# Designing a minibinder for a plant hydroxymethylglutaryl-CoA lyase

The target is hydroxymethylglutaryl-CoA lyase from a flowering plant (Mesangiospermae), possibly just one domain of it. Every structure and binding outcome here is a computed prediction, with no experimental measurement behind it.

Target sequence: MGCSEISLGDTIGVGTPGTIIPMLESVIDTVPVDKLAVHFHDTYGQALSNILASLQMGISIVDSSVSGLGGCPYAKGASGNVATEDVVYMLNGLGVQTNVDLRQVMLAGDFICKQLGRPSASKTAIALSRTPAHASKL

Starting binder: RRVIIRSVTVVEDKDGNKVAAFVETEEDGDSVAVAFYQEKDDDEPAAKVFDDDGDDVYVRARIDDDDDVSIVVYR

Structure prediction before any mutation:
């Protein structure tokens, strides 16, 4: 009692739907699903599938990082958290409303990648930057 | 159906400078993306705001020692 939201995470990024679904089932038994957020790292490329599985179970809050940059302080690695661009692209394809505009994320990601001298970890961002006319129509 | 994305990014480069970005939807449904670069000796870096209206909005942003972000918006 007193918690406004609870974030569930896979900070090492080793989880797959087969491990995440039973964990979520257990938590949903005790915490209202509308108070749960998921925070999945993409170390082994499973974050989007884990997010999709979580959405199917009723979760509606997702943590992410712009261009997949930024560290969870508990895990080493440049591509810890799932890229916001990748999540938004997936949710838009599902017809899901979000609080995030993909064009705006692309601009923010371009800014931070240039400041850091590092490439984006988002495949969506890389693909859209290669086709500027397509990106302008989003 | 609606999904809320909480997108906060803080990265430190090799020289101790910090880059931060976050994205949120404003009350009127417009989205705002904010990104900024903070040199380690800079107390009040200027931030770049990216909104869907095309307006430039300037923010002052600071990342403290605990990676908490504070923001003041100018119009």
């Amino acid at each position: 009692m007193g918690c406004s939201e609870i974030s569930l995470g896979d900070t090492i990024g080793v989880g797959t739907p087969g491990t995440i679904i039973p964990m979520l089932e257990s938590v949903i038994d005790t915490v209202p699903v509308d108070k749960l957020a998921v925070h999945f790292h993409d170390t082994y490329g499973q974050a989007l599938s884990n997010i999709l599985a979580s959405l199917q179970m009723g979760i509606s809050i997702v943590d992410s990082s712009v261009s997949g940059l930024g560290g969870c302080p508990y895990a080493k690695g440049a591509s810890g958290n799932v890229a916001t661009e990748d999540v938004v692209y997936m949710l838009n394809g599902l017809g899901v409303q979000t609080n995030v505009d993909l064009r705006q994320v692309m601009l923010a990601g371009d800014f931070i990648c240039k400041q850091l001298g590092r490439p984006s970890a988002s495949k969506t961002a890389i693909a859209l930057s290669r086709t500027p006319a397509h990106a302008s129509k989003l | 159906r609606r999904v809320i994305i909480r997108s906060v990014t803080v990265v430190e480069d090799k020289d101790g400078n910090k880059v931060a970005a976050f994205v949120e939807t404003e009350e009127d449904g417009d989205s705002v993306a904010v990104a900024f670069y903070q040199e380690k000796d800079d107390d009040e870096p200027a931030a770049k705001v990216f909104d869907d209206d095309g307006d430039d909005v300037y923010v002052r942003a600071r990342i403290d020692d605990d990676d908490d972000v504070s923001i003041v918006v100018y119009r």

The binder has 75 residues. Its opening loop and first strand run along the target, making backbone hydrogen bonds to target Q97, S60, V62 and S64. Its next three strands rest on the target's helical stretch from Q104 to L116. Substitutions always refer to the binder, and each variant is made from and compared with the baseline, the best design so far.

## R2→E, S7→D and F50→Y

Problem: Loop residue R2 rests on target Q97, first-strand S7 hydrogen-bonds to target T84, and fourth-strand F50 packs against target L107 and A108. How does this combination fare?

Solution: It is predicted to impair binding, and no reliable bound arrangement emerges. Aspartate may be costly to bury beside target T84, but no substitution is isolated.

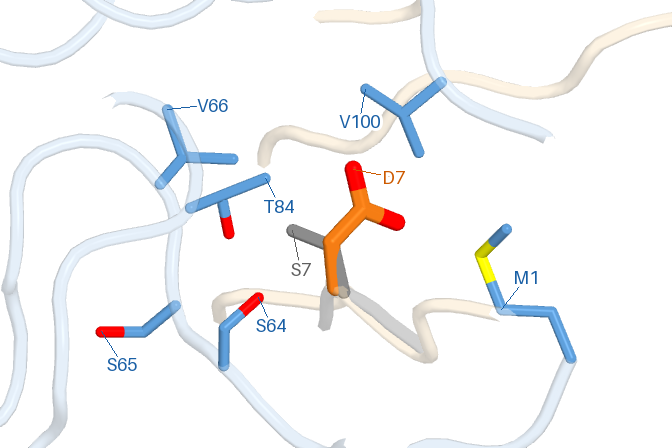
S7→D near target S64, V66 and T84, with the old side chain gray, the new one orange and target residues blue. Only one of the repeated predictions is pictured each time, with dashes for its possible hydrogen bonds; the text counts only contacts that most of the models share.

## V3→S and A21→G

Problem: V3, in the opening loop, nestles among target L55, S60, L91 and V96. Second-strand A21 touches target V66 and I112. What happens when both shrink?

Solution: Predicted affinity is much lower, and the binder's placement becomes uncertain. Both substitutions remove nonpolar surface, and glycine may also loosen the strand.

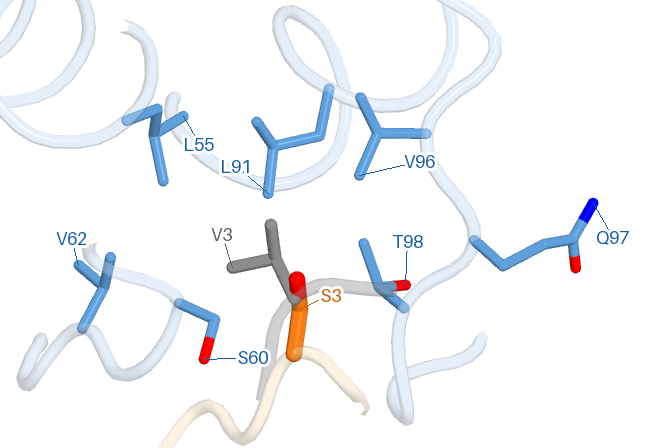
V3→S among target L55, L91 and V96.

## R1→V and A35→D

Problem: Terminal R1 hydrogen-bonds to the backbone of target L55, I59 and Q97. Third-strand A35 faces target A108 and F111. Do the substitutions help or hurt?

Solution: They are expected to hurt greatly, and the model finds no convincing complex. A charge pressed against a nonpolar helix face is a plausible cause, though arginine's side-chain bonds are also forfeited.

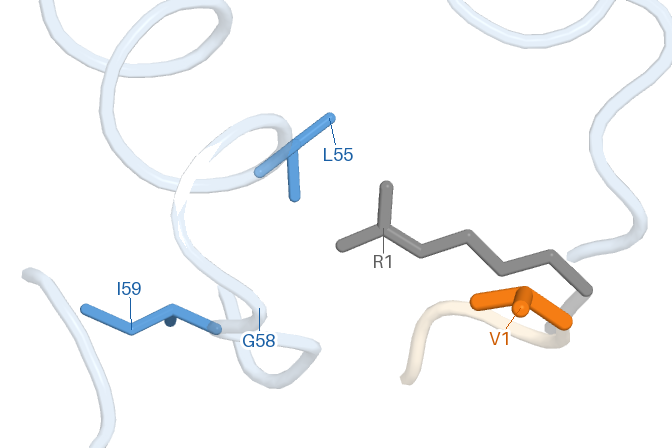
R1→V beside target L55, G58 and I59.

## T9→I and F50→G

Problem: First-strand T9 touches target S65 and L69 and hydrogen-bonds to the V66 backbone. Binder F50 covers target L107 and A108. What follows?

Solution: The variant is less likely to bind, by the model, and has no dependable pose. Losing either threonine's hydroxyl or the aromatic ring could be responsible.

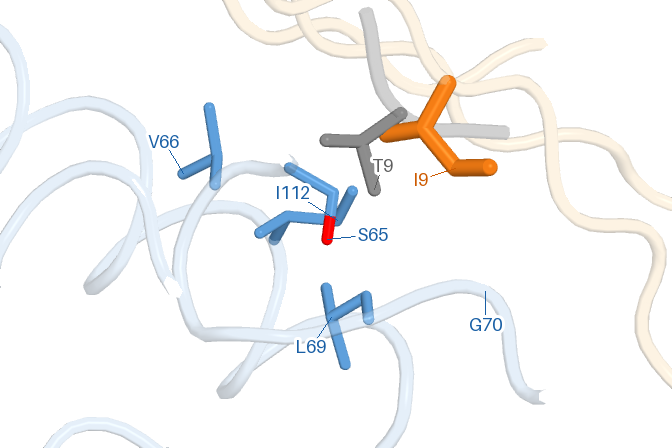
T9→I near target S65, V66 and L69.

## V3→F and R6→Y

Problem: V3 occupies the pocket at target L55, L91 and V96. First-strand R6 forms salt bridges with target E5 and D63. How do two aromatics compare?

Solution: Predicted affinity is lower, with the docking unresolved. Tyrosine cannot replace the charge pairing, and phenylalanine may suit the pocket less well.

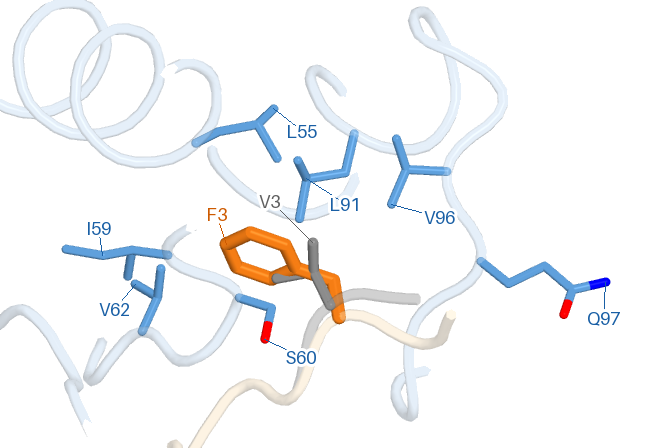
V3→F among target L55, V62, L91 and V96.

## T25→I and S70→D

Problem: Loop residue T25 touches target N99 and hydrogen-bonds to its backbone. Sixth-strand S70 has no consistent target contact. What is the effect?

Solution: The pair is expected to hurt, leaving no trustworthy pose. Isoleucine lacks the bonding hydroxyl, while aspartate could disturb the binder's own sheet.

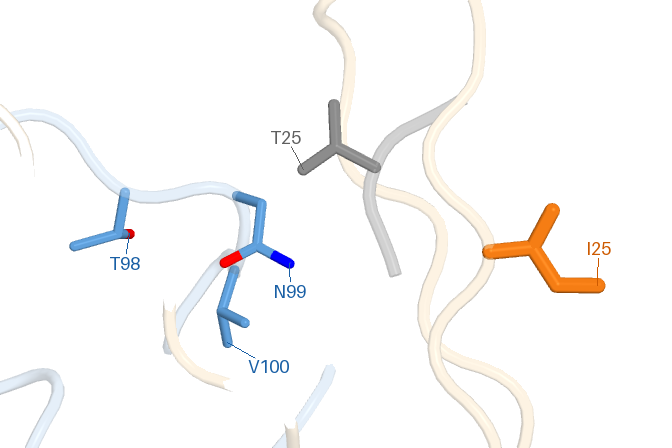
T25→I near target T98, N99 and V100, with the variant overlaid on the earlier design's pose.

## F50→Y

Problem: Binder F50 lies on target L107 and A108. What does adding a hydroxyl do, with nothing else changed?

Solution: It is predicted to improve binding, and Y50 enters the baseline. The ring keeps its partners and also packs against target Q104, which hydrogen-bonds to the Y50 backbone. Tyrosine probably suits this border between nonpolar and polar surface. The earlier setback involving Y50 therefore points toward R2→E or S7→D.

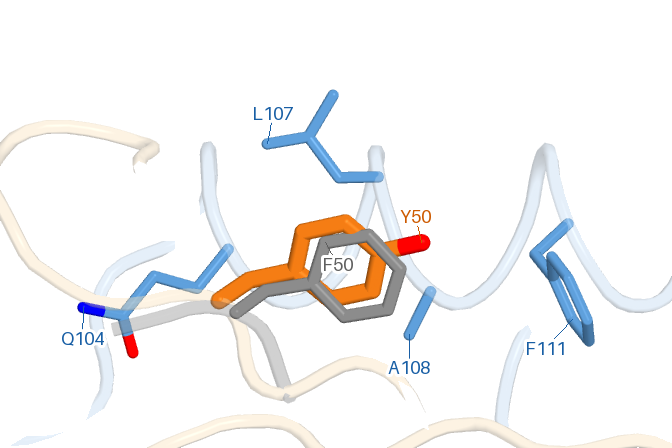
F50→Y beside target Q104, L107, A108 and F111.

## T25→Q and Y37→E

Problem: In this baseline, T25 has no stable target contact, while third-strand Y37 packs against target F111 and Q115. How do these polar replacements perform?

Solution: Binding is less likely, by the model. Q25 only grazes target N99, E37 scarcely reaches F111 and Q115, and binder A21 loses target I112. Looser packing in this combination may explain the result.

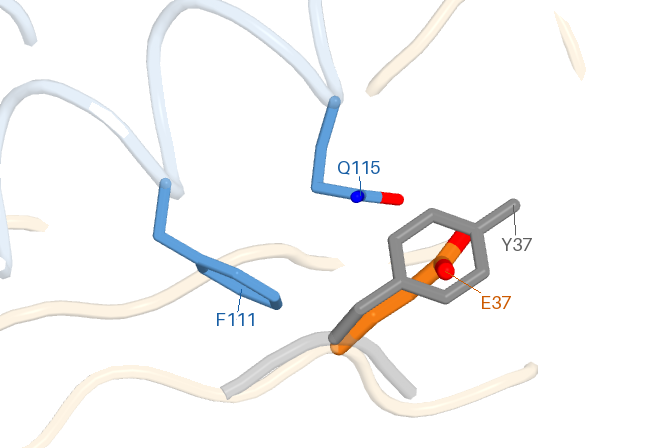
Y37→E beside target F111 and Q115.

## V3→F and V23→M

Problem: V3 sits against target L55, S60, L91 and V96, and second-strand V23 against target V100. What comes of enlarging both?

Solution: Predicted affinity drops. F3 additionally reaches target V62 and N99, and M23 keeps V100, but binder R1 loses its hold on target L55 and I59, shifting to G58. The ring may displace the opening loop, offsetting its extra contacts.

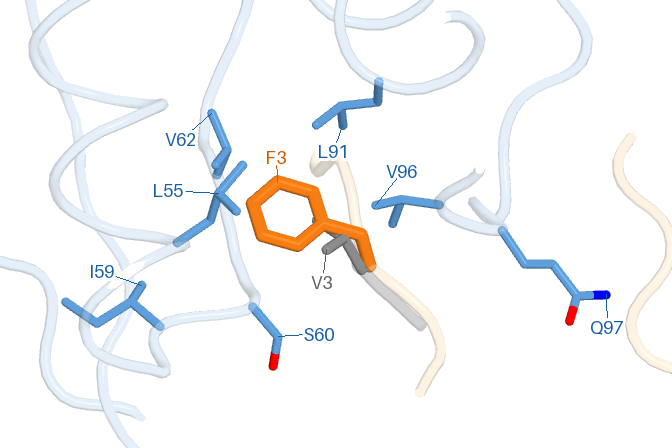
V3→F with target L55, I59, V62 and L91.

## V8→I and D51→G

Problem: First-strand V8 brushes target S64 and S65. The backbone of loop residue D51 hydrogen-bonds to target Q104. What does this pair do?

Solution: It is expected to help, and both substitutions join the baseline. I8 remains marginal and G51 hardly meets target Q104, so the contacts do not explain the gain. Glycine might relax the binder's loop.

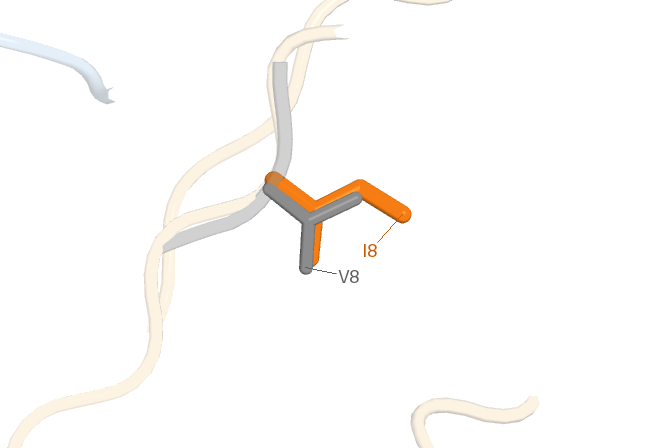
V8→I, with no target residue close enough to draw.

## V3→N

Problem: V3 contacts target L55, S60, L91 and V96. How does a polar side chain of similar size compare?

Solution: The variant is far less likely to bind, by the model, and cannot be placed with confidence. This lone substitution suggests that the pocket needs a nonpolar occupant, since a buried amide would find few hydrogen-bond partners.

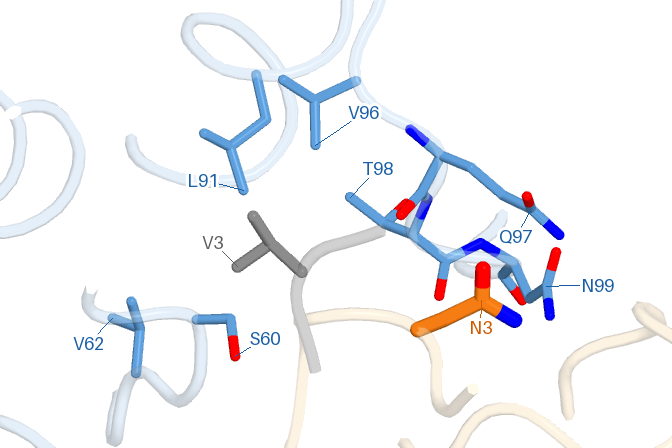
V3→N near target V62, L91 and V96, with the variant overlaid on the earlier design's pose.

## E12→Y

Problem: E12, in the first strand, makes no lasting contact with the target. What happens when it becomes aromatic?

Solution: Predicted affinity falls sharply, and no credible pose remains. Lost contacts cannot account for this. The ring may crowd the nearby target loop, or the charge may matter to the binder itself.

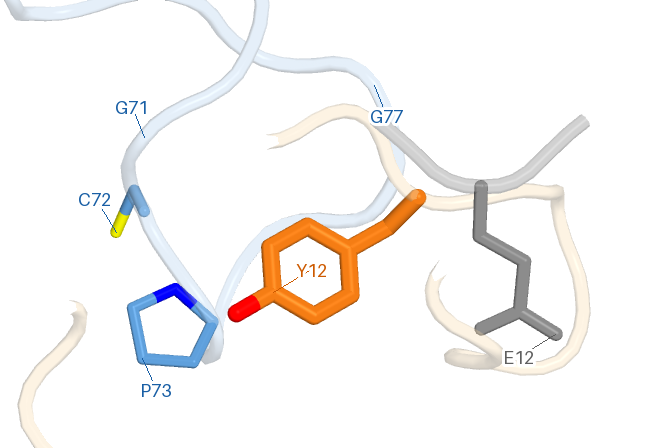
E12→Y near target G71, C72, P73 and G77.

## R1→Q, V11→D and Y37→E

Problem: R1 bonds to the backbone of target L55, I59 and Q97. First-strand V11 packs on target L69 and L116, and Y37 on target F111 and Q115. What is the net effect?

Solution: The trio is predicted to improve binding and is carried forward. D11 forms a salt bridge with target R118 and a hydrogen bond to the G70 backbone, while neighboring binder V10 pairs with target G71. Q1 retains only the Q97 backbone bond, E37 keeps tyrosine's partners, and binder R6 loses target E5. The polar anchoring around D11 is the likeliest benefit, although it is not tested alone.

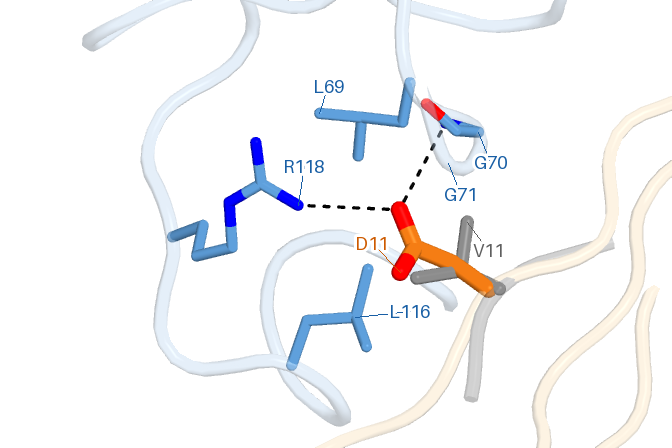
V11→D among target G70, L116 and R118.

## V3→I, A20→L and Y50→F

Problem: V3 touches target L55, L91 and V96, second-strand A20 skims target I112, and Y50 covers target Q104, L107 and A108. How does a more hydrophobic set fare?

Solution: It is expected to hurt. I3 adds target S60, while L20 and F50 keep the same partners. However, binder Q1 and I5 lose backbone bonds to target Q97 and N99, respectively. Extra bulk may shift this segment, and undoing the favorable tyrosine could contribute.

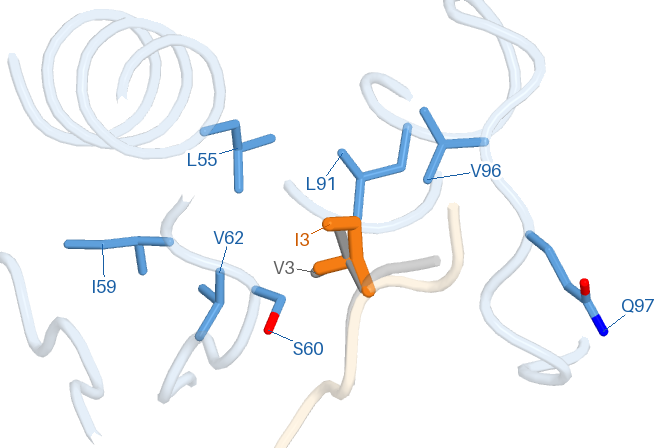
V3→I among target L55, S60, L91 and V96.

## T25→Y and S31→P

Problem: Loop residues T25 and S31 both hydrogen-bond to target N99 in this baseline. What happens when each gains a ring?

Solution: Binding is more likely, by the model, and this becomes the baseline. Y25 rests on target N99, P31 packs along N99, V100 and D101, and the backbones of binder P31 and V32 bond to target Q104. Proline may stiffen the loop in a fitting shape, but the credit is shared.

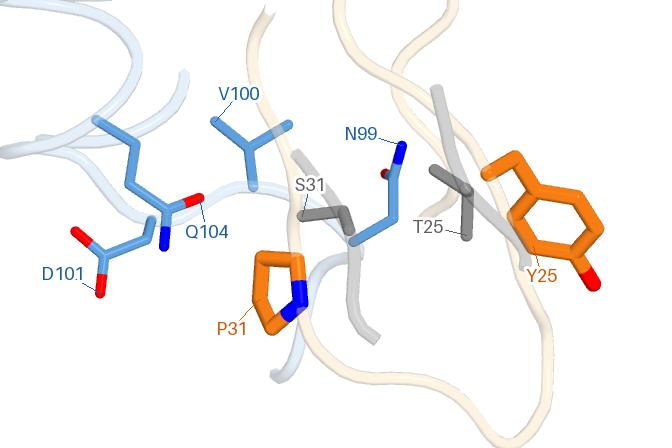
S31→P and T25→Y beside target N99, V100, D101 and Q104.

## R2→N and Y25→T

Problem: R2 lightly touches target S60 and Q97 through N99, while Y25 leans on target N99. How do smaller residues compare?

Solution: Predicted affinity is lower. N2 only brushes target S60 and Q97, T25 barely reaches N99, and binder P31 loses N99 too. Tyrosine may support this patch, though R2→N clouds the comparison.

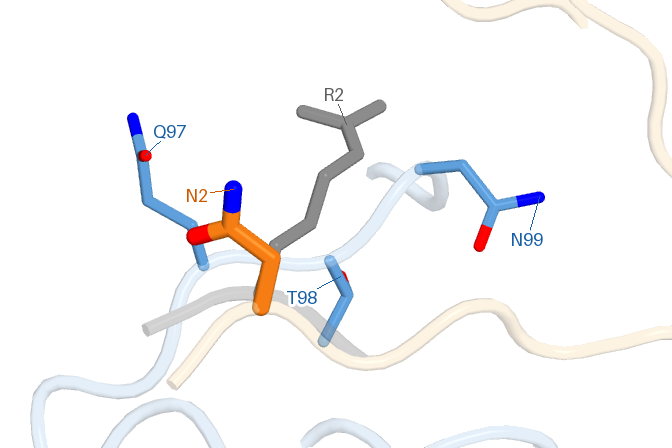
R2→N near target Q97, T98 and N99.

## E44→T and A46→I

Problem: Loop residues E44 and A46 have no regular contact with the target. What does replacing them do?

Solution: It is predicted to impair binding severely. Neither new residue engages the target, yet binder S7, T9 and P31 lose contacts with target S64, S65 and D101, respectively. The effect seems indirect, perhaps through the binder's fold.

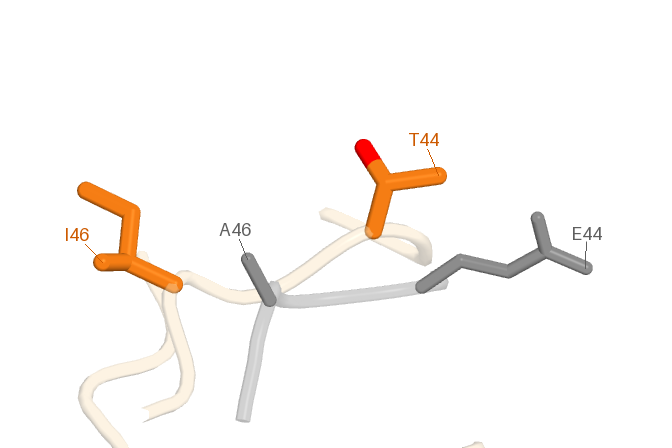
E44→T and A46→I, with no target residue close enough to draw.

## The resulting design

The best design carries R1→Q, V8→I, V11→D, T25→Y, S31→P, Y37→E, F50→Y and D51→G. It is far more likely to bind than the start, by the model, and its interface is predicted with confidence.

Final binder: QRVIIRSITVDEDKDGNKVAAFVEYEEDGDPVAVAFEQEKDDDEPAAKVYGDDGDDVYVRARIDDDDDVSIVVYR

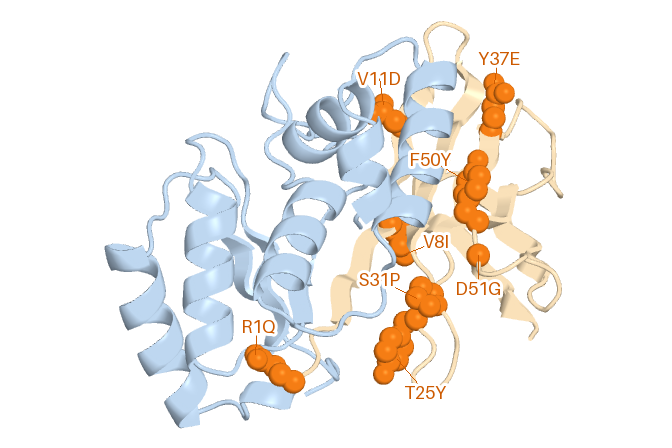
The whole final complex, with the target pale blue, the binder pale orange and side chains that differ from the start as orange spheres.

## What this target wants

The predictions favor a strand that pairs with the target backbone, anchored by compact nonpolar side chains: V3 against target L55, L91 and V96, and I5 against target L91 and V100. Along it, the best design keeps R6 for target E5 and D63, hydroxyls at binder positions 7 and 9, and aspartate at 11 for target R118.

Against the target helix, the model favors tyrosine at binder position 50, with small nonpolar V19, A21 and A35 retained. Binder Y25 and P31, favored as a pair, cover the target's N99 loop.

The clearest things to avoid, by these predictions, are a polar residue at binder position 3 and tyrosine at 12. Larger residues at 3, aspartate at 7 or 35, and loss of R6 are suspect, though tested only in combinations. Positions away from the interface, such as 44 and 46, also call for caution.